Side-chain preferences of a nanobody against a bacterial ribosomal subunit interface protein

The nanobody covers a patch of the bacterial ribosomal subunit interface protein made up of several strands, a loop and the edge of a helix. Valines on the strands offer a nonpolar surface, bordered by glutamates and arginines.

Target sequence: MHIEVSTDNTIQGAEDVRRTVTEVLESKLAPLASRITRIEAHISDENADKGGAADKRCVLEARVRGREPVVVRHNDETVRSAIIEAGNKLRAALDREIGKLDDRN

Starting nanobody: QVQLVESGGGLVQPGGSLRLSCAASGFTFKDYAMTWVRQAPGKGPEWIAVIVDTVPFDRTDSTKGRFTISRDNAKNTLYLQMTSLKPEDTALYYCAKLDYGGSSIDYRGPGTQVTVSS

Predicted structure:
């Protein structure tokens, strides 16, 4: 599966972030890797909740063979936590969507 | 109760522009991915783009670069900016809310007609 990572200008250490996303997603999605063609990840520092603690955002889109893409989002206090929890949400959504596809056969 | 109401459709000449709006209520708008879908006579539904918070994902190659999905979470409103319109863009355009899992349409509006002709 091919993983593309984008960071906005507010994110420091873009190379480290890209590496973290790749490692986390490859680990969490390994059982499903043959079903996934592409993942897009968008990492940003959100300012919408001024004074709020959770301001790092990870948005993921996964393209799955034979199904519509799946999208998830998670906001957290750190970039790493946002990536990890968005990855957990993505895995859960993919398990559900792939289960539907397999049941139809 | 979830409500989605589109507006901004109409008759326009080829090369023209339109901006579609979708007023949303009955759910926490900012927490859900939204999409614009079009339905032309005799064709299946076509997903134009999906937007997750402020991050857009194009779905239809023929509209990529001409149509831009956006949203204003403070106003609970979804937008589709359409430019360089072609007769092939003639369709019913509706907005839709995705389920929490981010893969399926949960609710859709009644749609707004866009007709592109000379």
């Amino acid at each position: 599966m091919h993983i593309e990572v984008s960071t906005d200008n507010t994110i420091q250490g873009a190379e480290d972030v890209r590496r973290t996303v790749t490692e986390v997603l490859e680990s969490k999605l390994a059982p499903l890797a043959s079903r996934i063609t592409r993942i897009e990840a968008h990492i940003s520092d959100e300012n919408a909740d001024k004074g709020g603690a959770a301001d790092k955002r990870c948005v993921l889109e996964a393209r799955v063979r034979g199904r519509e893409p799946v999208v998830v989002r998670h906001n957290d206090e750190t970039v790493r936590s946002a990536i990890i929890e968005a990855g957990n949400k993505l895995r859960a959504a993919l398990d559900r969507e792939i289960g539907k596809l397999d049941d139809r056969n | 109760q979830v409500q989605l109401v589109e507006s901004g459709g109409g008759l326009v000449q080829p090369g023209g522009s339109l901006r579609l709006s979708c007023a949303a209520s009955g759910f926490t708008f900012k927490d859900y991915a939204m999409t614009w879908v079009r339905q032309a006579p005799g064709k299946g539904p076509e997903w134009i783009a999906v937007i997750v918070d402020t991050v857009p994902f194009d779905r239809t190659d023929s509209t990529k670069g001409r149509f831009t999905i956006s949203r204003d979470n403070a106003k609970n409103t979804l937008y589709l900016q359409m430019t360089s319109l072609k007769p092939e863009d003639t369709a019913l355009y509706y907005c839709a809310k995705l389920d929490y899992g981010g893969s399926s349409i949960d609710y859709r509006g009644p749609g707004t007609q866009v007709t592109v002709s000379s």

All structures and outcomes are computed rather than measured, with each mutation's effect inferred from how a prediction model rates the interface. Numbering runs sequentially along each chain and follows no antibody scheme. Each variant is made from, and compared with, the working design, meaning the best nanobody so far.

The first variant changes Val55 to Met in CDR2, where valine rests against target His42 and Val59. The modelled interface deteriorates sharply, and the nanobody has no reliable placement. Methionine may be too long for this spot.

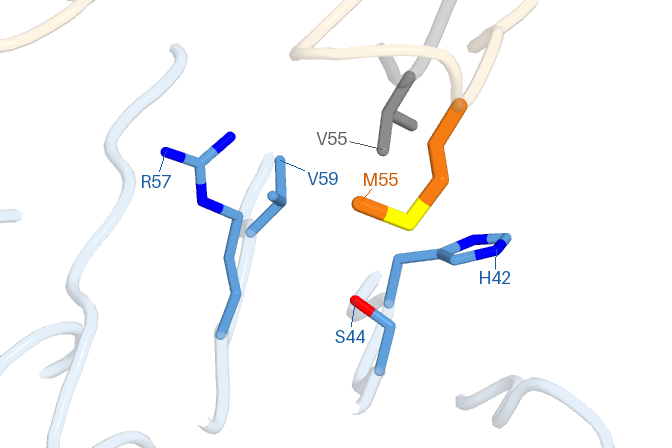
Val55 to Met beside target His42 and Val59, with the old side chain gray, the new one orange and target residues blue. In every panel, a dashed line is a polar contact in that particular model; the discussion ignores those that don't recur across predictions.

The next combines Asp31 to Tyr, Phe57 to Ser and Asp58 to Gln. Asp31 forms a salt bridge with target Arg73, Phe57 lies across target Glu40, His42, Val59, Glu61 and Val71, and Asp58 grazes target Arg63. A much weaker binder is expected. Its position is uncertain, and losing the broad aromatic contact is only one possible cause.

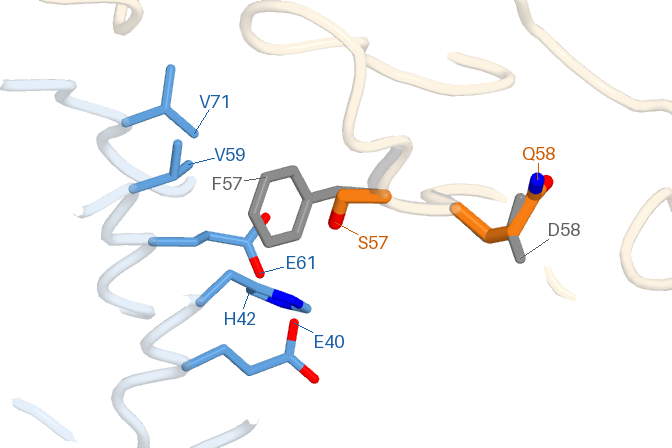
Phe57 to Ser and Asp58 to Gln, overlaid on the earlier pose near target His42, Val59 and Glu61.

Asp53 to Asn alters a residue that pairs with target Arg57 and Arg73 but also sits near the like-charged target Glu46. The modelled interface deteriorates greatly, leaving no dependable pose. Since asparagine keeps the size and drops the charge, attraction to the arginines probably outweighs the repulsion.

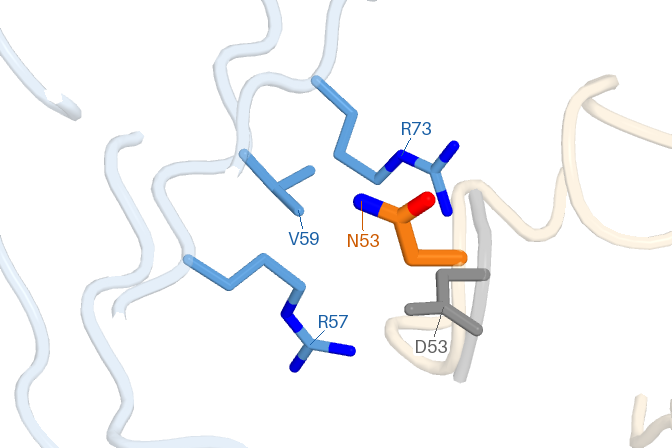
Asp53 to Asn, overlaid on the earlier pose near target Arg57 and Arg73.

Thr54 to Asp, Phe57 to Leu and Ser103 to Thr come together. Thr54 hydrogen bonds to target Arg57, Phe57 covers the strands, and Ser103 in CDR3 hydrogen bonds to target Glu97. This variant is expected to be a far weaker binder, and no trustworthy structure emerges to separate the three effects.

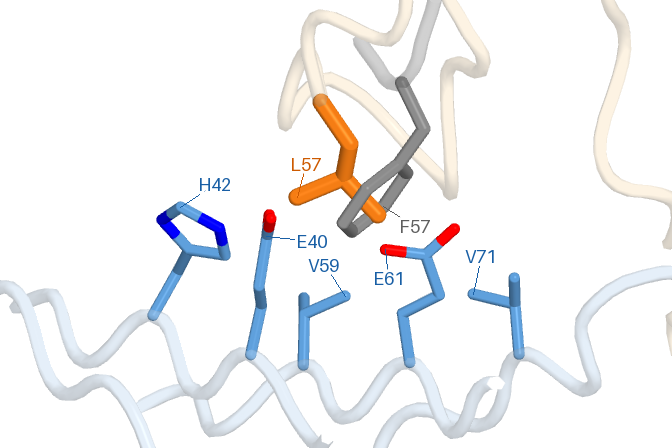
Phe57 to Leu with target Glu40, His42, Val59 and Glu61.

Ser103 to Met replaces only the serine that sits against Glu97 on the target helix. The modelled interface deteriorates severely, with no settled placement. Methionine lacks the hydroxyl and needs more room, either of which could matter.

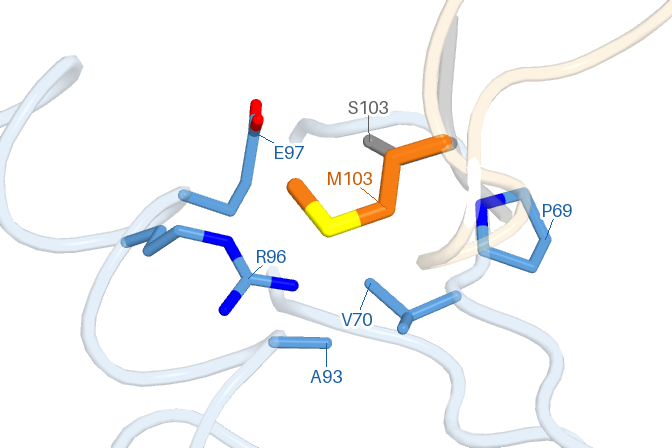
Ser103 to Met with target Ala93, Arg96 and Glu97.

Phe57 to Val shrinks the side chain spanning target Val59 and its neighbours. Much weaker binding is predicted, and the pose becomes doubtful. Nonpolar character alone seems insufficient without the ring's reach.

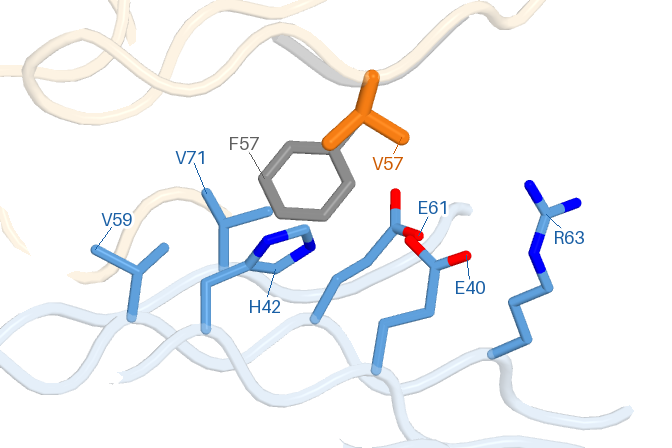
Phe57 to Val, overlaid on the earlier pose near target His42, Val59 and Glu61.

Ser103 to Thr, now alone, keeps a hydroxyl where serine bonds to target Glu97. The modelled interface deteriorates by a wide margin and yields no reliable contacts. Taken with the methionine result, this suggests a space too tight for even an added methyl group.

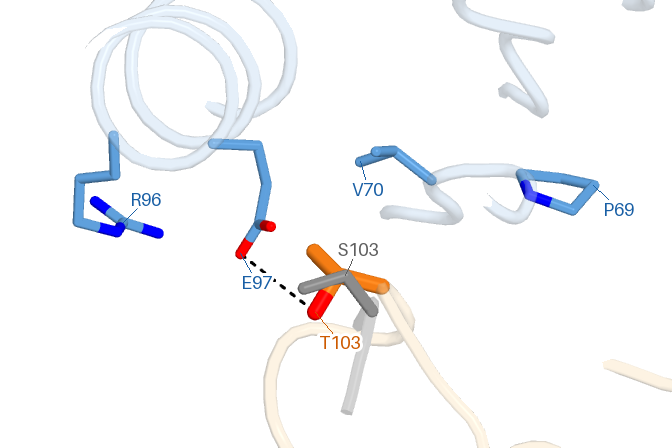
Ser103 to Thr with target Val70, Arg96 and Glu97.

Gly101 to Phe adds a ring where CDR3 only brushes target Val70, Val71, Val72, Ala93 and Arg96. The modelled interface improves, and this variant becomes the working design. Phenylalanine leans on target Ala93 and Arg96, plausibly covering helix surface that glycine leaves open.

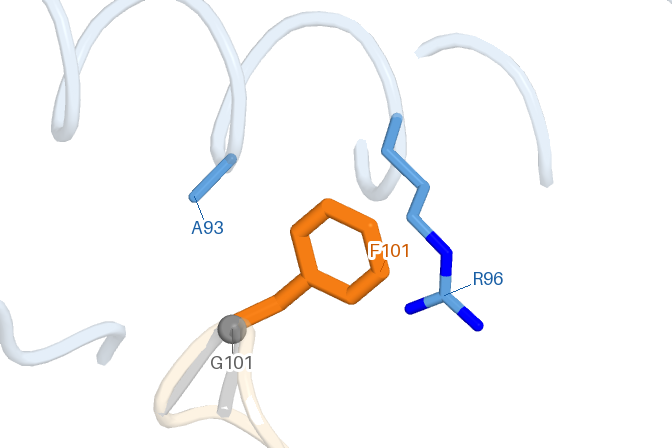
Gly101 to Phe with target Ala93 and Arg96.

Another variant joins Ala33 to Ile, Asp53 to Glu and Asp58 to Gln. Ala33 and Asp58 lightly touch target Val71 and Arg63, respectively, while Asp53 forms a salt bridge with target Arg57. The result is expected to be a much weaker binder. With its placement unresolved, no single mutation can be blamed.

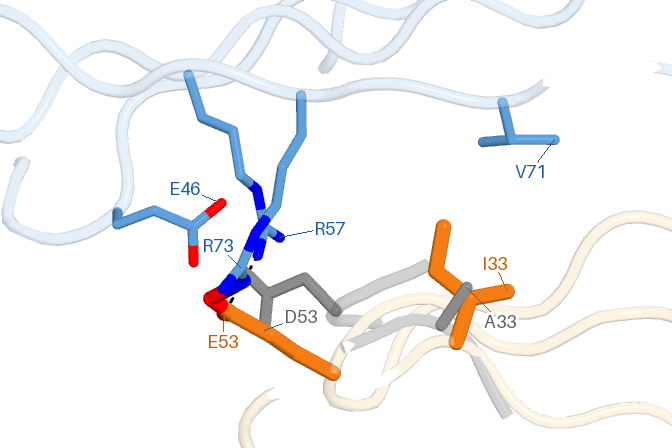
Asp53 to Glu and Ala33 to Ile with target Arg57, Val71 and Arg73.

Ala33 to Val is then combined with Arg59 to Phe and Phe101 to Asp. Ala33 borders target Val71, Arg59 pairs with target Glu61 and rests on target Pro69, and Phe101 meets the helix. The modelled interface deteriorates steeply, without a convincing pose. Losing a salt bridge and exchanging a ring for a charge could both contribute.

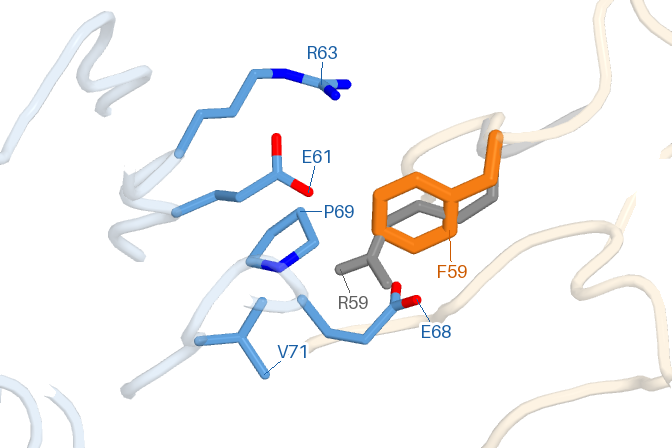
Arg59 to Phe, overlaid on the earlier pose near target Glu61, Arg63 and Pro69.

Phe57 to Met, Gly102 to Asp and Ser104 to Phe follow. Phe57 lies on the strands, Gly102 makes a backbone-to-backbone hydrogen bond with target Val71, and Ser104 has no steady partner. Predicted binding is far weaker. The complex is too uncertain to interpret, though two established contact positions change at once.

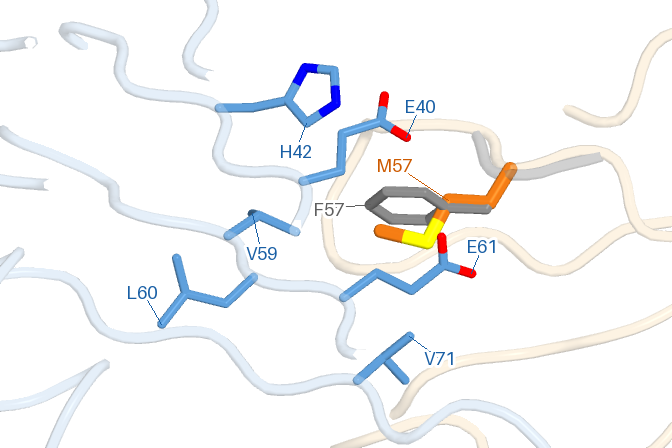
Phe57 to Met, overlaid on the earlier pose near target Glu40, His42 and Val59.

Asp53 to Glu, by itself, lengthens the acid lying against target Arg57 and Arg73. The modelled interface deteriorates greatly, and no clear pose remains. Because asparagine also fares badly, the site appears to need both negative charge and short reach.

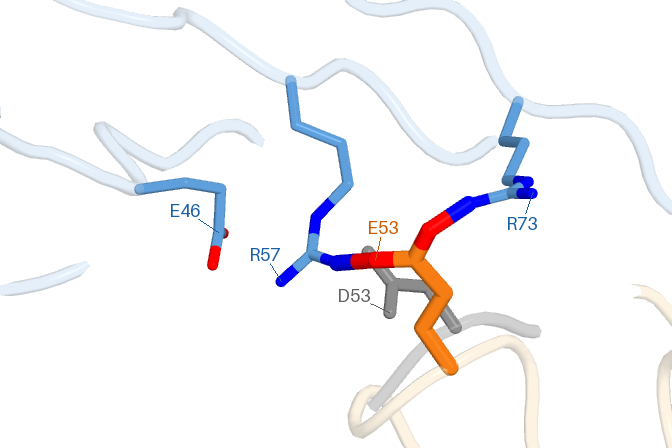
Asp53 to Glu with target Glu46, Arg57 and Arg73.

Lys30 to Ser, Leu98 to Tyr and Asp99 to Asn alter residues that merely skim target Arg73, Val71 and Arg96, respectively. The variant is expected to be a stronger binder, and all three mutations enter the working design. Tyr98 presses against target Pro69 and Val71 and hydrogen bonds to the Pro69 backbone, whereas Ser30 stays peripheral and Asn99 has no steady contact. Framework Trp47 gains contact with target Arg67 and Pro69, while the nanobody loses its Asp31 salt bridge and Phe101 eases off target Arg96. Tyrosine offers the most visible explanation, but its effect is not isolated.

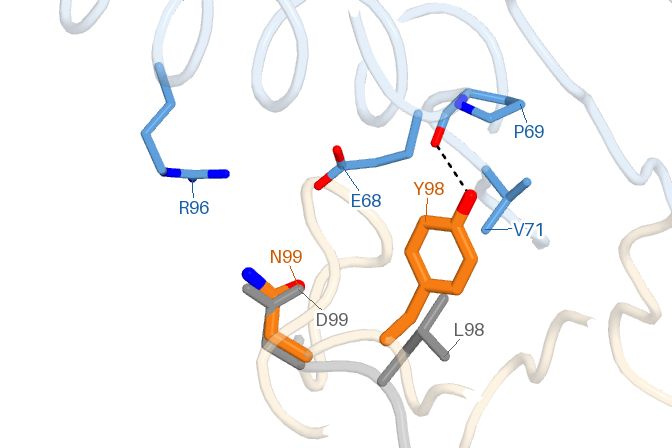
Leu98 to Tyr and Asp99 to Asn with target Pro69, Val71 and Arg96.

Val52 to Gln changes a residue seated on target Val59 and Val71. A large deterioration of the modelled interface follows, with no credible placement. A longer, polar side chain probably suits these valines poorly.

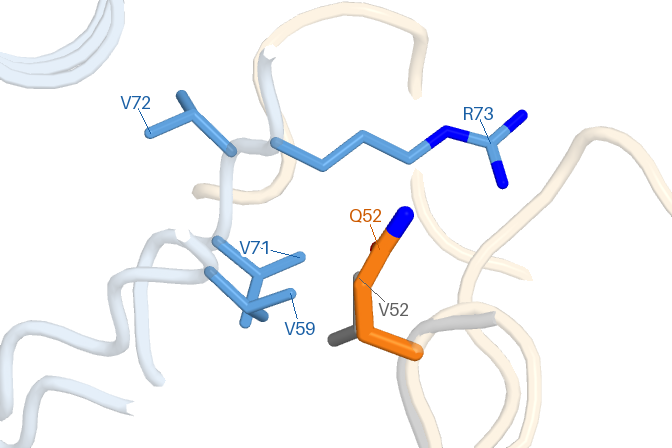
Val52 to Gln, overlaid on the earlier pose near target Val59 and Val71.

Gly102 to Pro replaces the residue whose backbone bonds to target Val71. A far weaker binder is expected. Proline makes no steady contact, and nanobody Trp47 and Ser103 both lose their hold on target Arg67. Its missing amide hydrogen and constrained backbone likely prevent the pairing.

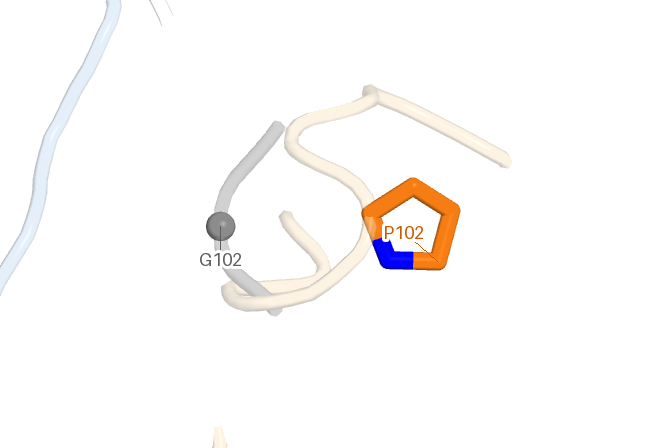
Gly102 to Pro, with the old nanobody overlaid on the new pose.

Ala33 to Tyr, Val55 to Ser and Ile105 to Ala are made together. Ala33 grazes target Val71, Val55 touches target His42 and Val59, and Ile105 meets target Glu68 through packing and a backbone hydrogen bond. The modelled interface deteriorates heavily, leaving the pose undetermined. Crowding by tyrosine and lost packing at the other two sites are both plausible.

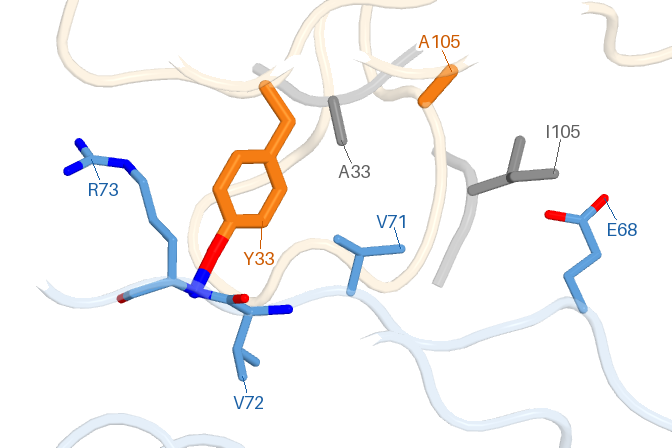
Ala33 to Tyr and Ile105 to Ala with target Glu68 and Val71.

The next variant carries Asp31 to Glu, Gly102 to Met and Ser104 to Trp. Gly102 pairs with target Val71, while Asp31 only brushes target Arg73, and Ser104 skims target Arg67, Glu68 and Glu97. Binding is predicted to be much weaker. Met102 keeps the backbone bond and adds packing against target Val71 and Arg73, Glu31 makes a backbone hydrogen bond to that arginine, and Trp104 remains marginal. However, nanobody Ser103 loses its packing on the helix and Thr54 its bond to target Arg57, which may outweigh the gains.

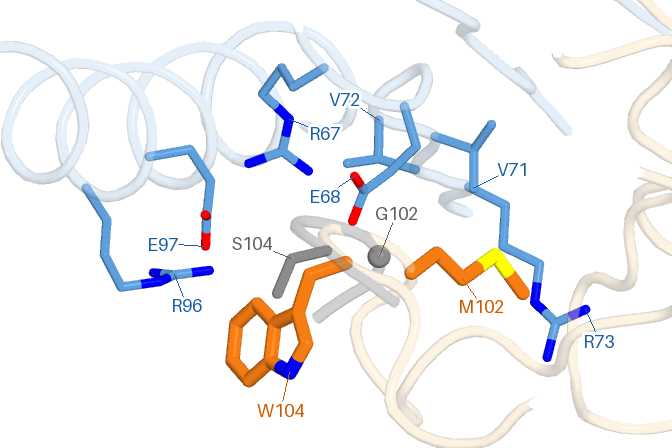
Gly102 to Met and Ser104 to Trp with target Arg67, Val71, Arg73 and Glu97.

Arg59 to His, Gly102 to Ile and Ile105 to Tyr change the partners of target Glu61, Val71 and Glu68, respectively. The modelled interface deteriorates, and the nanobody shifts. His59 hydrogen bonds to target Glu61 and Tyr105 to the backbone of target Pro69, but Ile102 loses the pairing with target Val71. The new contacts apparently fail to make up for the old arrangement.

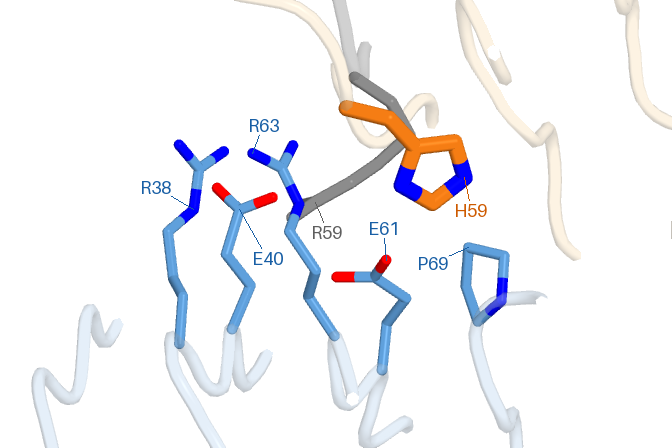
Arg59 to His with target Glu61, Arg63 and Pro69.

Phe101 to Ile replaces a ring that by now only grazes target Val71, Val72, Ala93 and Arg96. The modelled interface improves greatly, and the mutation is kept. Isoleucine itself touches the target just as lightly. Elsewhere, nanobody Trp47 reaches target Gly66, Arg59 moves away from the like-charged target Arg63, and Thr54 loses its bond to target Arg57. A more compact side chain may let CDR3 settle better, but the contacts do not explain so large a gain.

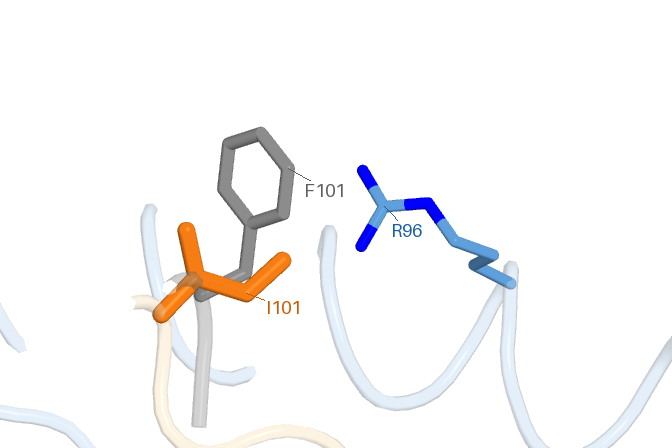
Phe101 to Ile with target Arg96.

The best design therefore differs from the start by Lys30 to Ser, Leu98 to Tyr, Asp99 to Asn and Gly101 to Ile. Its interface is confidently modelled, and it is expected to be a far stronger binder than the starting nanobody.

Final sequence: QVQLVESGGGLVQPGGSLRLSCAASGFTFSDYAMTWVRQAPGKGPEWIAVIVDTVPFDRTDSTKGRFTISRDNAKNTLYLQMTSLKPEDTALYYCAKYNYIGSSIDYRGPGTQVTVSS

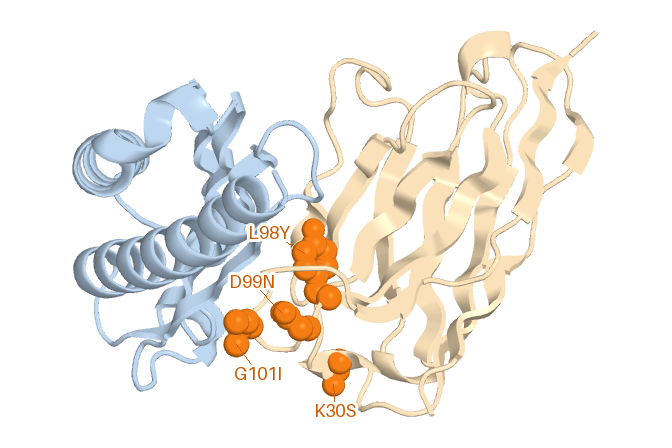
The final complex, with the target pale blue, the nanobody pale orange and side chains that differ from the start as orange spheres.

On the target's strands, the predictions favor a closely fitted CDR2: compact nonpolar Val52 against target Val59 and Val71, Val55 against target His42, aromatic Phe57 across target Glu40, Val59 and Glu61, and short, acidic Asp53 between target Arg57 and Arg73. Along the target loop from Gly66 to Pro69, the favored design places Trp47, Tyr98 and Ile105, with tyrosine supplying both packing and a hydrogen bond. Elsewhere in CDR3, the predictions favor Gly102 for backbone pairing with target Val71, small Ser103 for target Glu97, and a nonpolar side chain at 101, with isoleucine ahead of phenylalanine.

Single mutations argue against a longer polar residue at nanobody position 52, a neutral or longer one at 53, methionine at 55, a small replacement for the ring at 57, proline at 102 and added bulk at 103. Larger residues at 33 and replacements for Arg59 appear only in unfavorable combinations, so the case against them is less certain.